The target was a phospholipid transport system transporter-binding protein from Moraxellaceae, or possibly one domain of it. Its binding site was a mostly helical surface, with hydrophobic side chains lying among charged and polar ones.

Target sequence: MSNVATLTMQNTRLHLGGVVHFDNAEKVCQDGLELLKKSPNPLIVDMQALESSSSVVIAILLRWMRAANQAQQRLCIANMPDKLRAIVRVSGLTDAFSEVD

The starting design was a 68-residue minibinder: EEFAEPLLQLMEEFAKEGAGKSKTLAKDFLEALYDWIEDQEKKGKISSAVAKKIIKRIKKLLKKIEAQ

The predicted pose of the binder on its target:
Amino acid sequence: MSNVATLTMQNTRLHLGGVVHFDNAEKVCQDGLELLKKSPNPLIVDMQALESSSSVVIAILLRWMRAANQAQQRLCIANMPDKLRAIVRVSGLTDAFSEVD
Amino acid sequence: EEFAEPLLQLMEEFAKEGAGKSKTLAKDFLEALYDWIEDQEKKGKISSAVAKKIIKRIKKLLKKIEAQ
């Protein structure tokens, strides 16, 4: 399904899946901010189901990281796609994200 | 230092695409980068010259987004 993104809380993990692009990114971001308010600490954002590696996901993750930091919540990333990780690295943002296995 | 050009290109992409479709997210992204770059400069991980170049561009892009 093109243009469909999913955001699902399961077993202390926030699963980000589907296709994220600029047309749906703001809604995905806001939905995640609401879920953060009810989330465990630490929260793990799991990206294994993500079907696209658009750079806009980086902006979403940074916004979620800012919200978590303001709430004294630790947010970690699991299964970041290799293409997205490469963009993060070349843009100098590797240390902004805490990746877990 | 070699990250500066790729980062600037990413910022331009977000300002162009985000301002019309995801204005709040584009602004949040640029503000988060502002804070990140300042922190990296204070830690000595990037030079002040590079930090000033990136921050100057962030400020220009934020003004452009606000004008839309």
């Amino acid at each position: 399904m093109s243009n469909v993104a999913t955001l699902t809380m399961q077993n202390t993990r926030l699963h980000l899946g589907g296709v994220v692009h600029f047309d749906n990114a703001e809604k995905v971001c806001q939905d995640g901010l609401e879920l953060l308010k009810k989330s465990p600490n630490p929260l793990i954002v799991d990206m294994q189901a993500l079907e696209s590696s658009s750079s806009v996901v980086i902006a979403i993750l940074l916004r979620w990281m800012r919200a978590a930091n303001q709430a004294q919540q630790r947010l970690c990333i699991a299964n970041m796609p290799d293409k997205l990780r490469a963009i993060v690295r070349v843009s100098g943002l590797t240390d902004a994200f805490s990746e877990v296995d | 230092e070699e990250f500066a050009e790729p980062l600037l290109q990413l910022m331009e992409e977000f300002a162009k695409e985000g301002a019309g479709k995801s204005k709040t997210l584009a602004k949040d992204f640029l503000e988060a980068l502002y804070d990140w770059i300042e922190d990296q400069e204070k830690k000595g991980k990037i030079s002040s010259a590079v930090a000033k170049k990136i921050i100057k561009r962030i400020k220009k892009l934020l003004k452009k987004i606000e004008a839309q």

The binder's first helix ran past the target's Phe22, Ser55 and Val90 to Gly92. Its second helix lay against the target's Ala25, Cys29, Ala59, Ile60, Leu62 and Leu93, with acidic side chains reaching Arg63 and Arg66. Each round made substitutions in the best design so far and was compared with it. All structures and binding effects here were predicted, not measured, and may be mistaken.

## Round 1: Asp28Phe/Lys45Glu

Asp28Phe/Lys45Glu was expected to hurt binding severely. The binder's Asp28, in the second helix, had formed a salt bridge with the target's Arg63, and its loop residue Lys45 another with the target's Asp95. Phenylalanine removed one charge and glutamate reversed the other. No reliable bound arrangement emerged, so neither substitution could be singled out, and the starting design was kept.

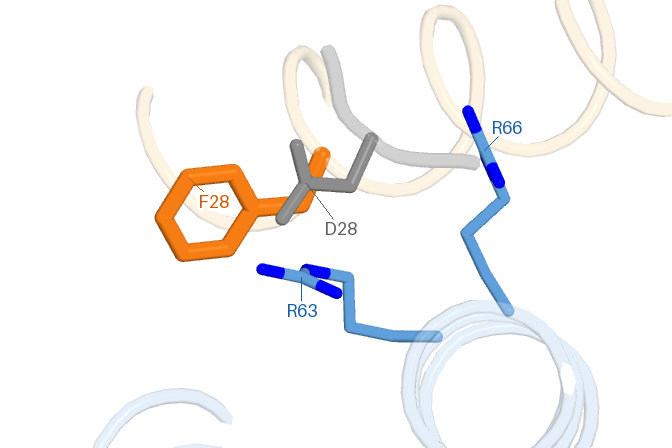
Asp28Phe near the target's Arg63 and Arg66, with the old side chain in gray, the new one in orange and target residues in blue. Only one of the repeated predictions is pictured each time, with dashes for its possible hydrogen bonds; some don't hold up in repeat predictions, and the text doesn't count them.

## Round 2: Glu13Asn

Glu13Asn was computed to make little difference. Glu13, in the binder's first helix, had hydrogen-bonded to the target's Ser55, whereas the shorter asparagine found no lasting partner. Among other shifts, the binder's Lys45 lost its salt bridge with the target's Asp95. Neither polar link seemed essential, and the substitution was not adopted.

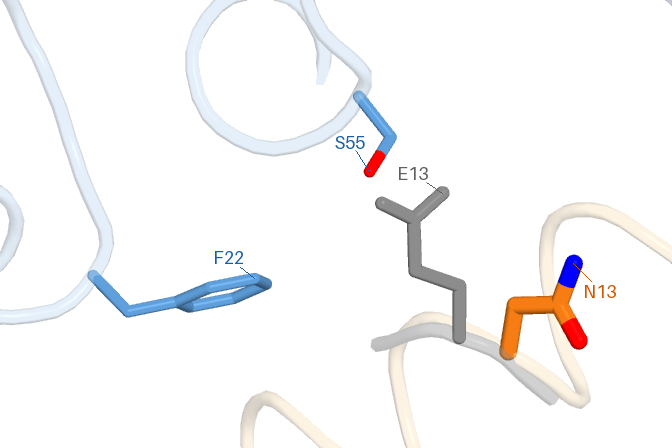
Glu13Asn with the target's Phe22 and Ser55.

## Round 3: Leu7Ile

With Leu7Ile, the design was expected to be a much weaker binder. Leu7, in the first helix, had rested against the target's Ser91, and isoleucine met Leu93 instead. Farther away, the binder lost its hydrogen bonds to the target's Ser55 and Phe22, along with Leu25's contact with the target's Ala59. Isoleucine branches closer to the backbone than leucine, which may have changed how the helix sat. Leu7 stayed.

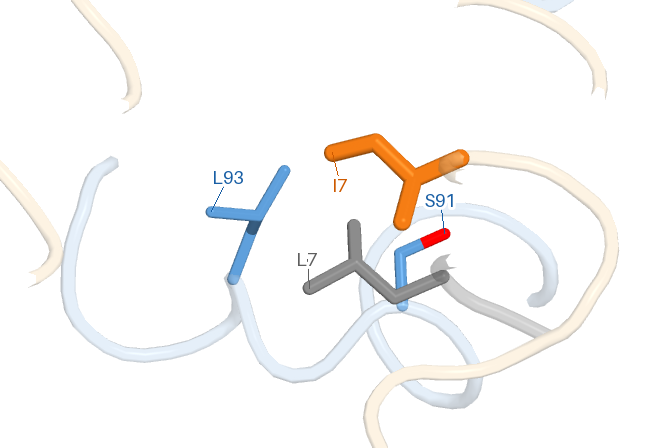
Leu7Ile beside the target's Ser91 and Leu93.

## Round 4: Ala32Asn

Ala32Asn was expected neither to help nor to hurt. Alanine, in the second helix, had touched the target's Arg66, and asparagine kept that contact while adding a hydrogen bond to it. A new hydrogen bond often only replaces one with water, which could explain the lack of gain. The starting design remained the best so far.

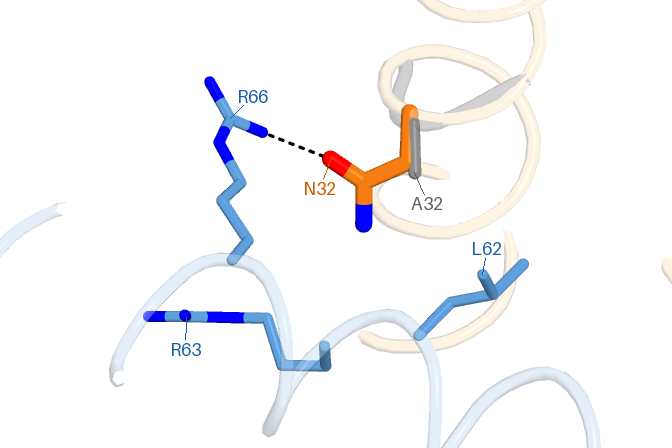
Ala32Asn with the target's Leu62, Arg63 and Arg66.

## Round 5: Ser22Ala

Ser22Ala was computed to be favorable. Serine, in the loop between the binder's first two helices, had hydrogen-bonded to the backbone of the target's Phe22, while alanine only grazed the target's Phe22 and Glu26. The contacts did not explain the gain, though a methyl group may have been easier to shield from water than a hydroxyl. This variant became the best design so far.

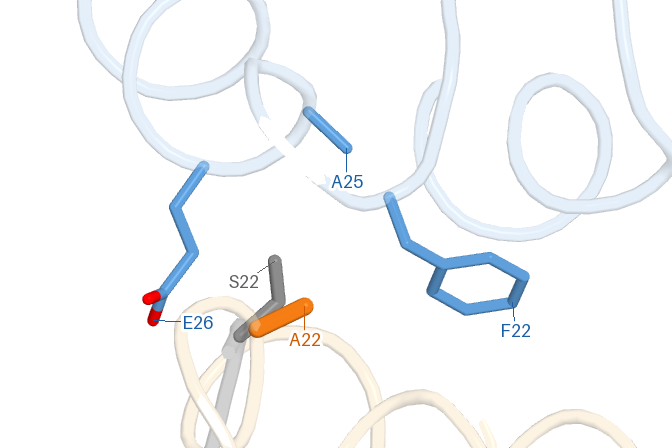
Ser22Ala near the target's Phe22, Ala25 and Glu26.

## Round 6: Leu25Phe

Leu25Phe was expected to hurt a great deal. The binder's Leu25, early in the second helix, had nestled among the target's Ala25, Cys29, Ala59 and Ile60. Phenylalanine reached these and also Glu26 and Val56, but the binder's Thr24 lost its hydrogen bond to the target's Glu26. The ring probably fitted this hollow less well than leucine, despite touching more of it, and it was dropped.

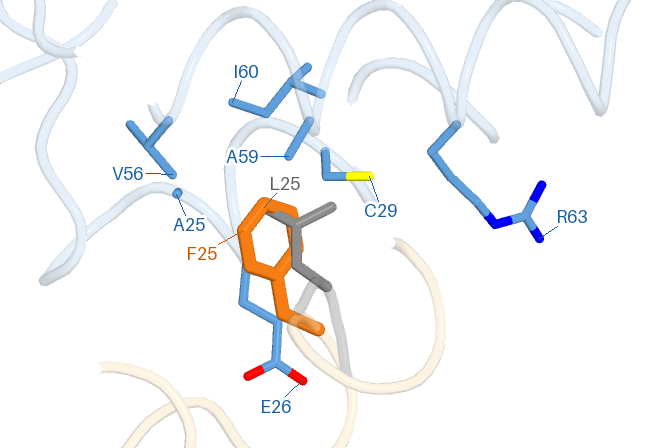
Leu25Phe among the target's Ala25, Glu26, Cys29, Val56, Ala59, Ile60 and Arg63.

## Round 7: Phe3Lys

The Phe3Lys variant was expected to be a weaker binder. Phe3, near the start of the first helix, had covered the target's Ser91 and Gly92, and lysine made no persistent contact. The cost may have come from introducing a positive charge near the target's Arg89, rather than simply from losing the ring. Phe3 was retained.

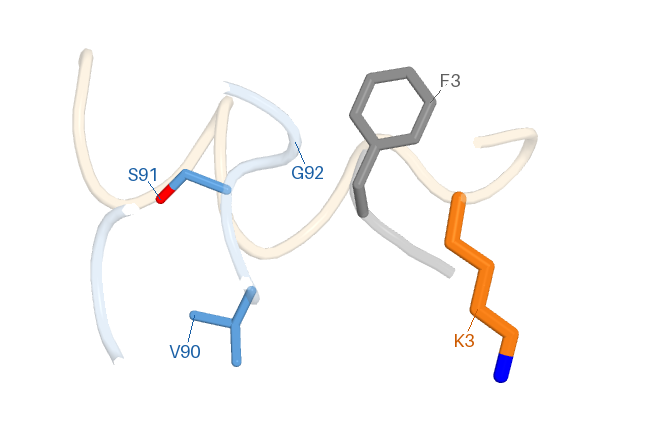
Phe3Lys with the target's Val90, Ser91 and Gly92.

## Round 8: Leu25Met

Leu25Met was computed to be strongly unfavorable. Methionine kept leucine's contacts with the target's Ala25, Cys29, Ala59 and Ile60 and added Glu26, so lost contacts could not account for the result. Together with the phenylalanine variant, it suggested that the hollow preferred leucine's compact, branched shape to hydrophobic bulk in general. Leucine stayed in place.

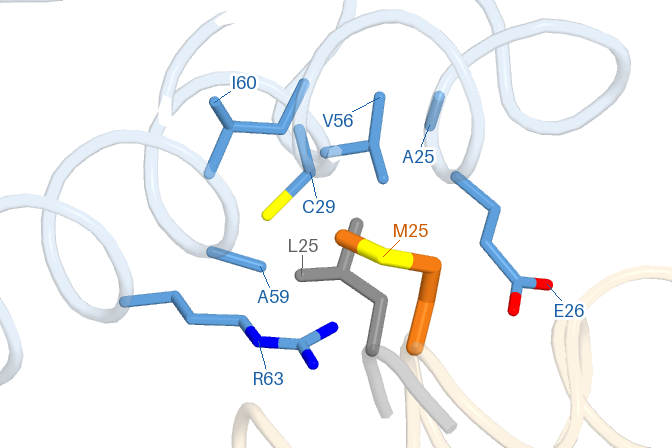
Leu25Met amid the target's Ala25, Glu26, Cys29, Val56, Ala59, Ile60 and Arg63.

## Round 9: Leu7Gln/Glu13Met

The pair Leu7Gln/Glu13Met was expected to give a far weaker binder. Gln7 stayed against the target's Ser91 and hydrogen-bonded to its backbone, while Met13 only brushed the target's Ser55, the glutamate's former hydrogen-bond partner. The binder's Phe3, Thr24 and Glu31 lost their links to the target's Ser91, Glu26 and Arg66, respectively. Earlier rounds made position 7 the likelier cause, but neither substitution was tested alone. Both were discarded.

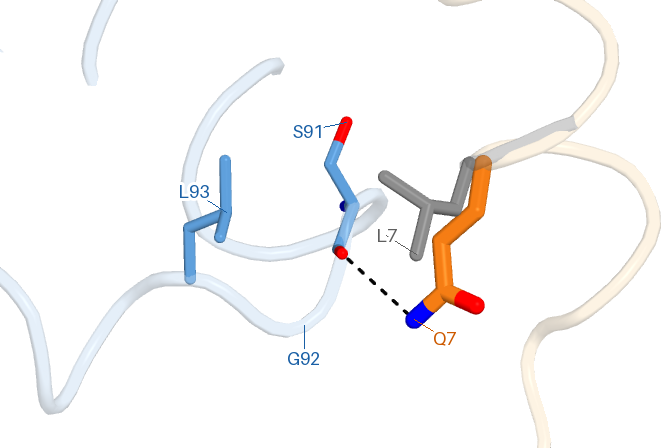
Leu7Gln beside the target's Ser91, Gly92 and Leu93.

## Round 10: Phe14Ile

Phe14Ile was expected to help. Phenylalanine, in the first helix, had spread across the target's Phe22, Ser55, Val56 and Ala59, and isoleucine kept only Ala59. However, the binder's Leu7 now reached the target's Leu93, and its Leu10 met the target's Ile58. The smaller side chain may have let the rest of the helix settle more snugly. Ile14 joined Ala22 in the best design so far.

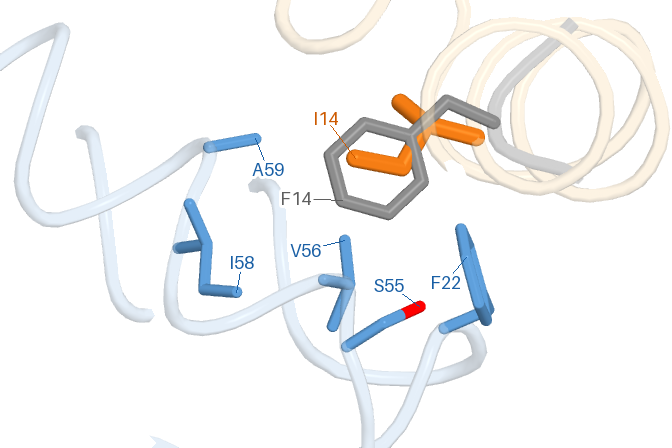
Phe14Ile with the target's Phe22, Ser55, Val56, Ile58 and Ala59.

## Round 11: Leu7Tyr/Lys23Arg

Leu7Tyr/Lys23Arg was computed to be highly unfavorable. The binder docked differently: position 7 left the target's Ser91 and Leu93, and tyrosine lay against the target's Ala25, Glu26, Ala59, Ile60 and Arg63, forming hydrogen bonds there. Arg23, at the start of the binder's second helix, lost lysine's backbone hydrogen bond to the target's Glu26. Tyrosine may have been too large for the original seat, though its effect was not isolated. Neither substitution was kept.

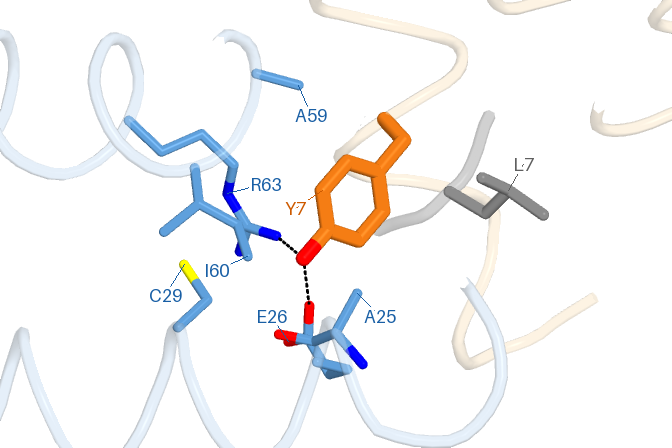
Leu7Tyr, with the old binder laid onto the new pose, near the target's Ala25, Glu26, Cys29, Ala59, Ile60 and Arg63.

## Round 12: Asp28Glu

Asp28Glu left the expected binding essentially unchanged. Like aspartate, the longer glutamate lay against the target's Arg63 and formed a salt bridge with it. The flexible arginine could apparently accommodate either length of acid. Asp28 was carried forward.

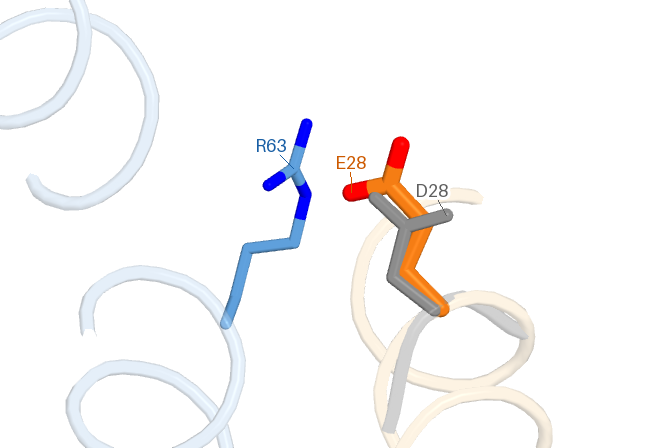
Asp28Glu with the target's Arg63.

## Round 13: Lys23Asn

Lys23Asn was computed to be about neutral. The hydrogen bond to the target's Glu26 came from the binder's backbone and survived the exchange, although the binder's Lys21 no longer leaned on the target's Asp23. The lysine side chain at position 23 therefore seemed to contribute little. The best design so far was unchanged.

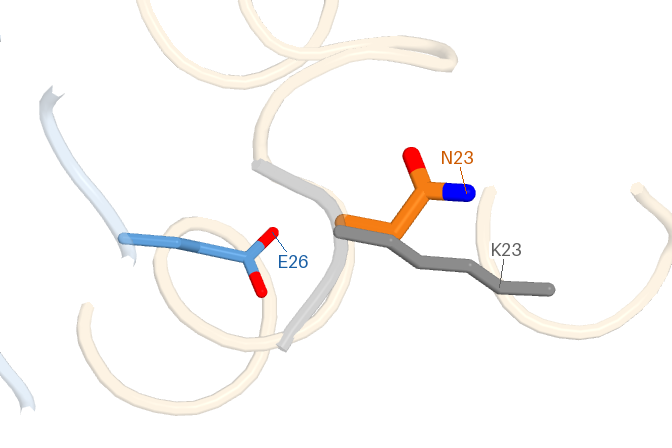
Lys23Asn near the target's Glu26.

## Round 14: Glu17Leu/Ala32Glu

Glu17Leu/Ala32Glu was expected to hurt badly. The binder's Glu17, in the first helix, had lain against the target's Phe22, and its Ala32 against the target's Leu62. The variant could not be placed on the target with any certainty, so there were no new contacts to interpret. This round alone could not separate the substitutions, and both were set aside.

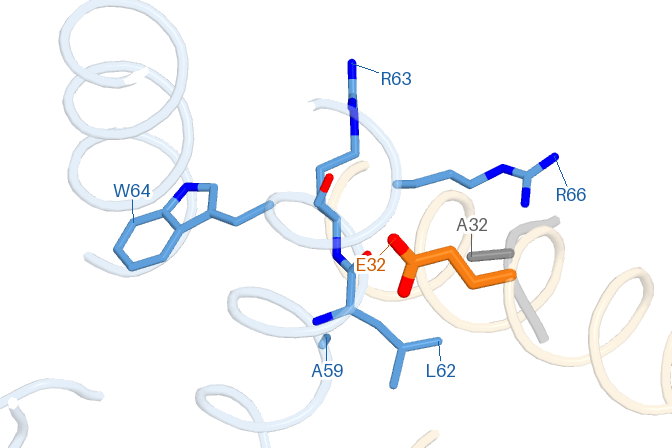
Ala32Glu, with the variant laid onto the earlier design's pose, near the target's Ala59, Leu62, Arg63, Trp64 and Arg66.

## Round 15: Glu17Leu

On its own, Glu17Leu was expected to have no appreciable effect. Leucine rested on the target's Phe22 just as glutamate had, and it was not adopted. This pointed to Ala32Glu, alone or in combination, as the problem in the previous round. Despite the target's nearby arginines, a glutamate there may have pressed its charge against the target's Leu62 or been repelled by the binder's own Asp28 and Asp35.

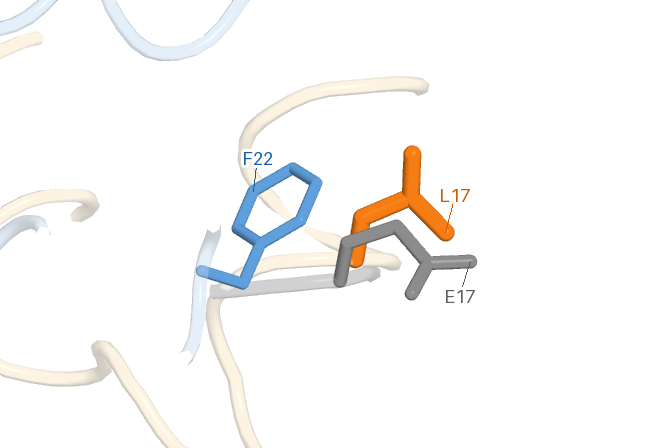
Glu17Leu against the target's Phe22.

## Round 16: Phe3Gln

The Phe3Gln variant was expected to bind about as well as the best design so far. Glutamine gave up the ring's contacts with the target's Ser91 and Gly92 and held no others, so those contacts appeared dispensable. The contrast with lysine fitted a penalty for positive charge, although lysine had been tried before Ile14 was introduced. Phe3 stayed.

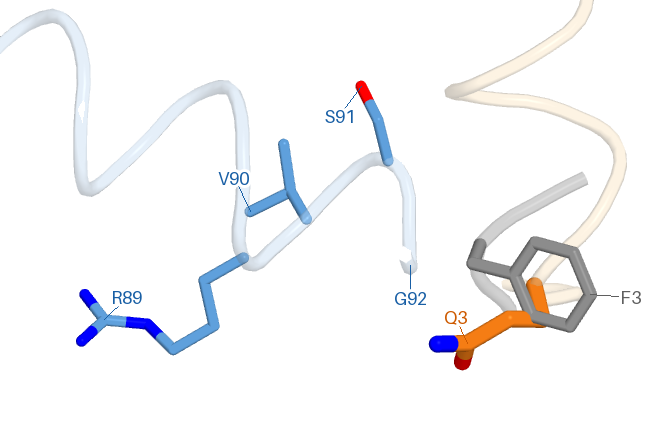
Phe3Gln with the target's Arg89, Val90, Ser91 and Gly92.

## Round 17: Lys23Pro/Ala32Ile

With Lys23Pro/Ala32Ile, the design was expected to be a stronger binder. Where alanine had met only the target's Leu62, isoleucine also reached Arg63 and Arg66, whose long stems offer nonpolar surface. Proline, which lacks a backbone NH, lost the hydrogen bond to the target's Glu26, but the binder's Leu25 backbone formed one instead. The binder's Ala22 also settled against that glutamate, while its Ile14 left the target's Ala59.

Fuller packing at position 32 could have helped, as could proline's suitability for the start of a helix, but neither was tested separately. Both substitutions were carried forward.

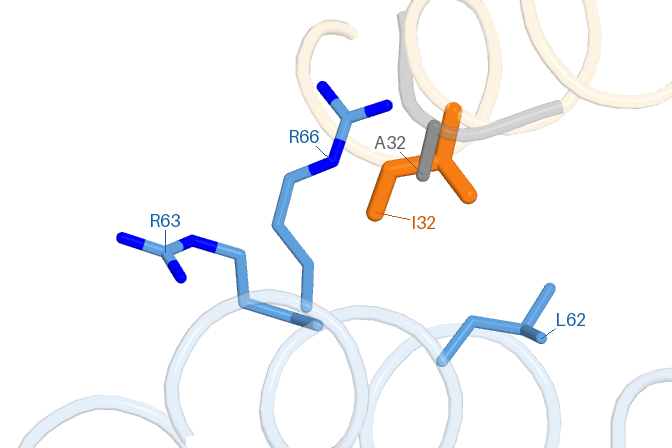
Ala32Ile with the target's Leu62, Arg63 and Arg66.

## Round 18: Glu2Asp

Glu2Asp was computed to be neither favorable nor unfavorable. Glutamate, just ahead of the binder's first helix, had only skimmed the target's Val90, and aspartate made no sustained contact. The position seemed too peripheral for this shortening to matter, and Glu2 was kept.

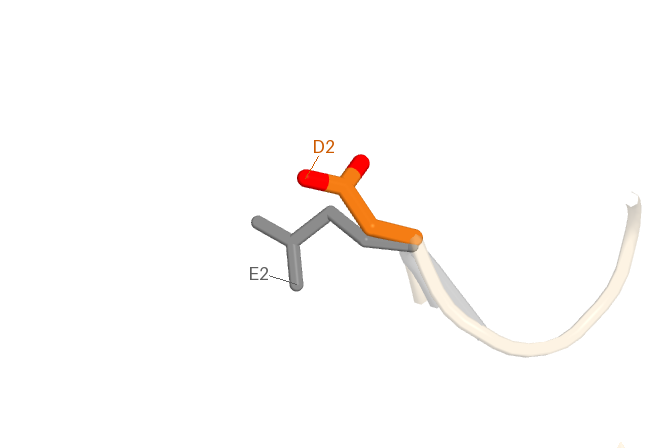
Glu2Asp, with no target residue close enough to be drawn.

## The final design and what the target favored

The best design overall came from round 17 and carried Phe14Ile/Ser22Ala/Lys23Pro/Ala32Ile. It was expected to be a far stronger binder than the starting design, and its interface was predicted with confidence.

Final sequence: EEFAEPLLQLMEEIAKEGAGKAPTLAKDFLEILYDWIEDQEKKGKISSAVAKKIIKRIKKLLKKIEAQ

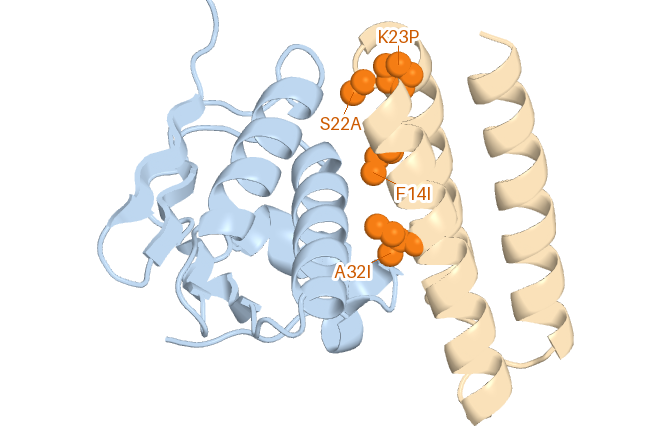
The whole final complex, with the target in pale blue, the binder in pale orange and side chains that differ from the start as orange spheres.

The predictions favored a hydrophobic interface in which shape mattered more than size. They were strictest about the binder's Leu25, in the hollow formed by the target's Ala25, Cys29, Ala59 and Ile60, and its Leu7, against the target's Ser91 and Leu93. Every variant that replaced either leucine was computed to be much worse. Isoleucine was preferred to phenylalanine at binder position 14, finally resting against the target's Phe22. The binder's Pro6, Leu10, Phe29 and Trp36 completed the nonpolar face but were never varied.

Around the target's Glu26, the predictions favored alanine at binder position 22, with hydrogen bonds supplied by the backbone at the start of the second helix and by Thr24. Proline at 23 was favored jointly with isoleucine at 32, which lay across the target's Leu62, Arg63 and Arg66. Either acid served at binder position 28 opposite the target's Arg63, and the binder's Lys21 and Asp35 paired with the target's Asp23 and Arg66. Binder positions 2, 13 and 17 tolerated the single substitutions tried.

The predictions argued against reshaping either key leucine, placing lysine at position 3, disrupting the charges at 28 and 45 together and, probably, putting glutamate at 32. Extra contacts or hydrogen bonds alone were a poor guide to predicted binding on this target.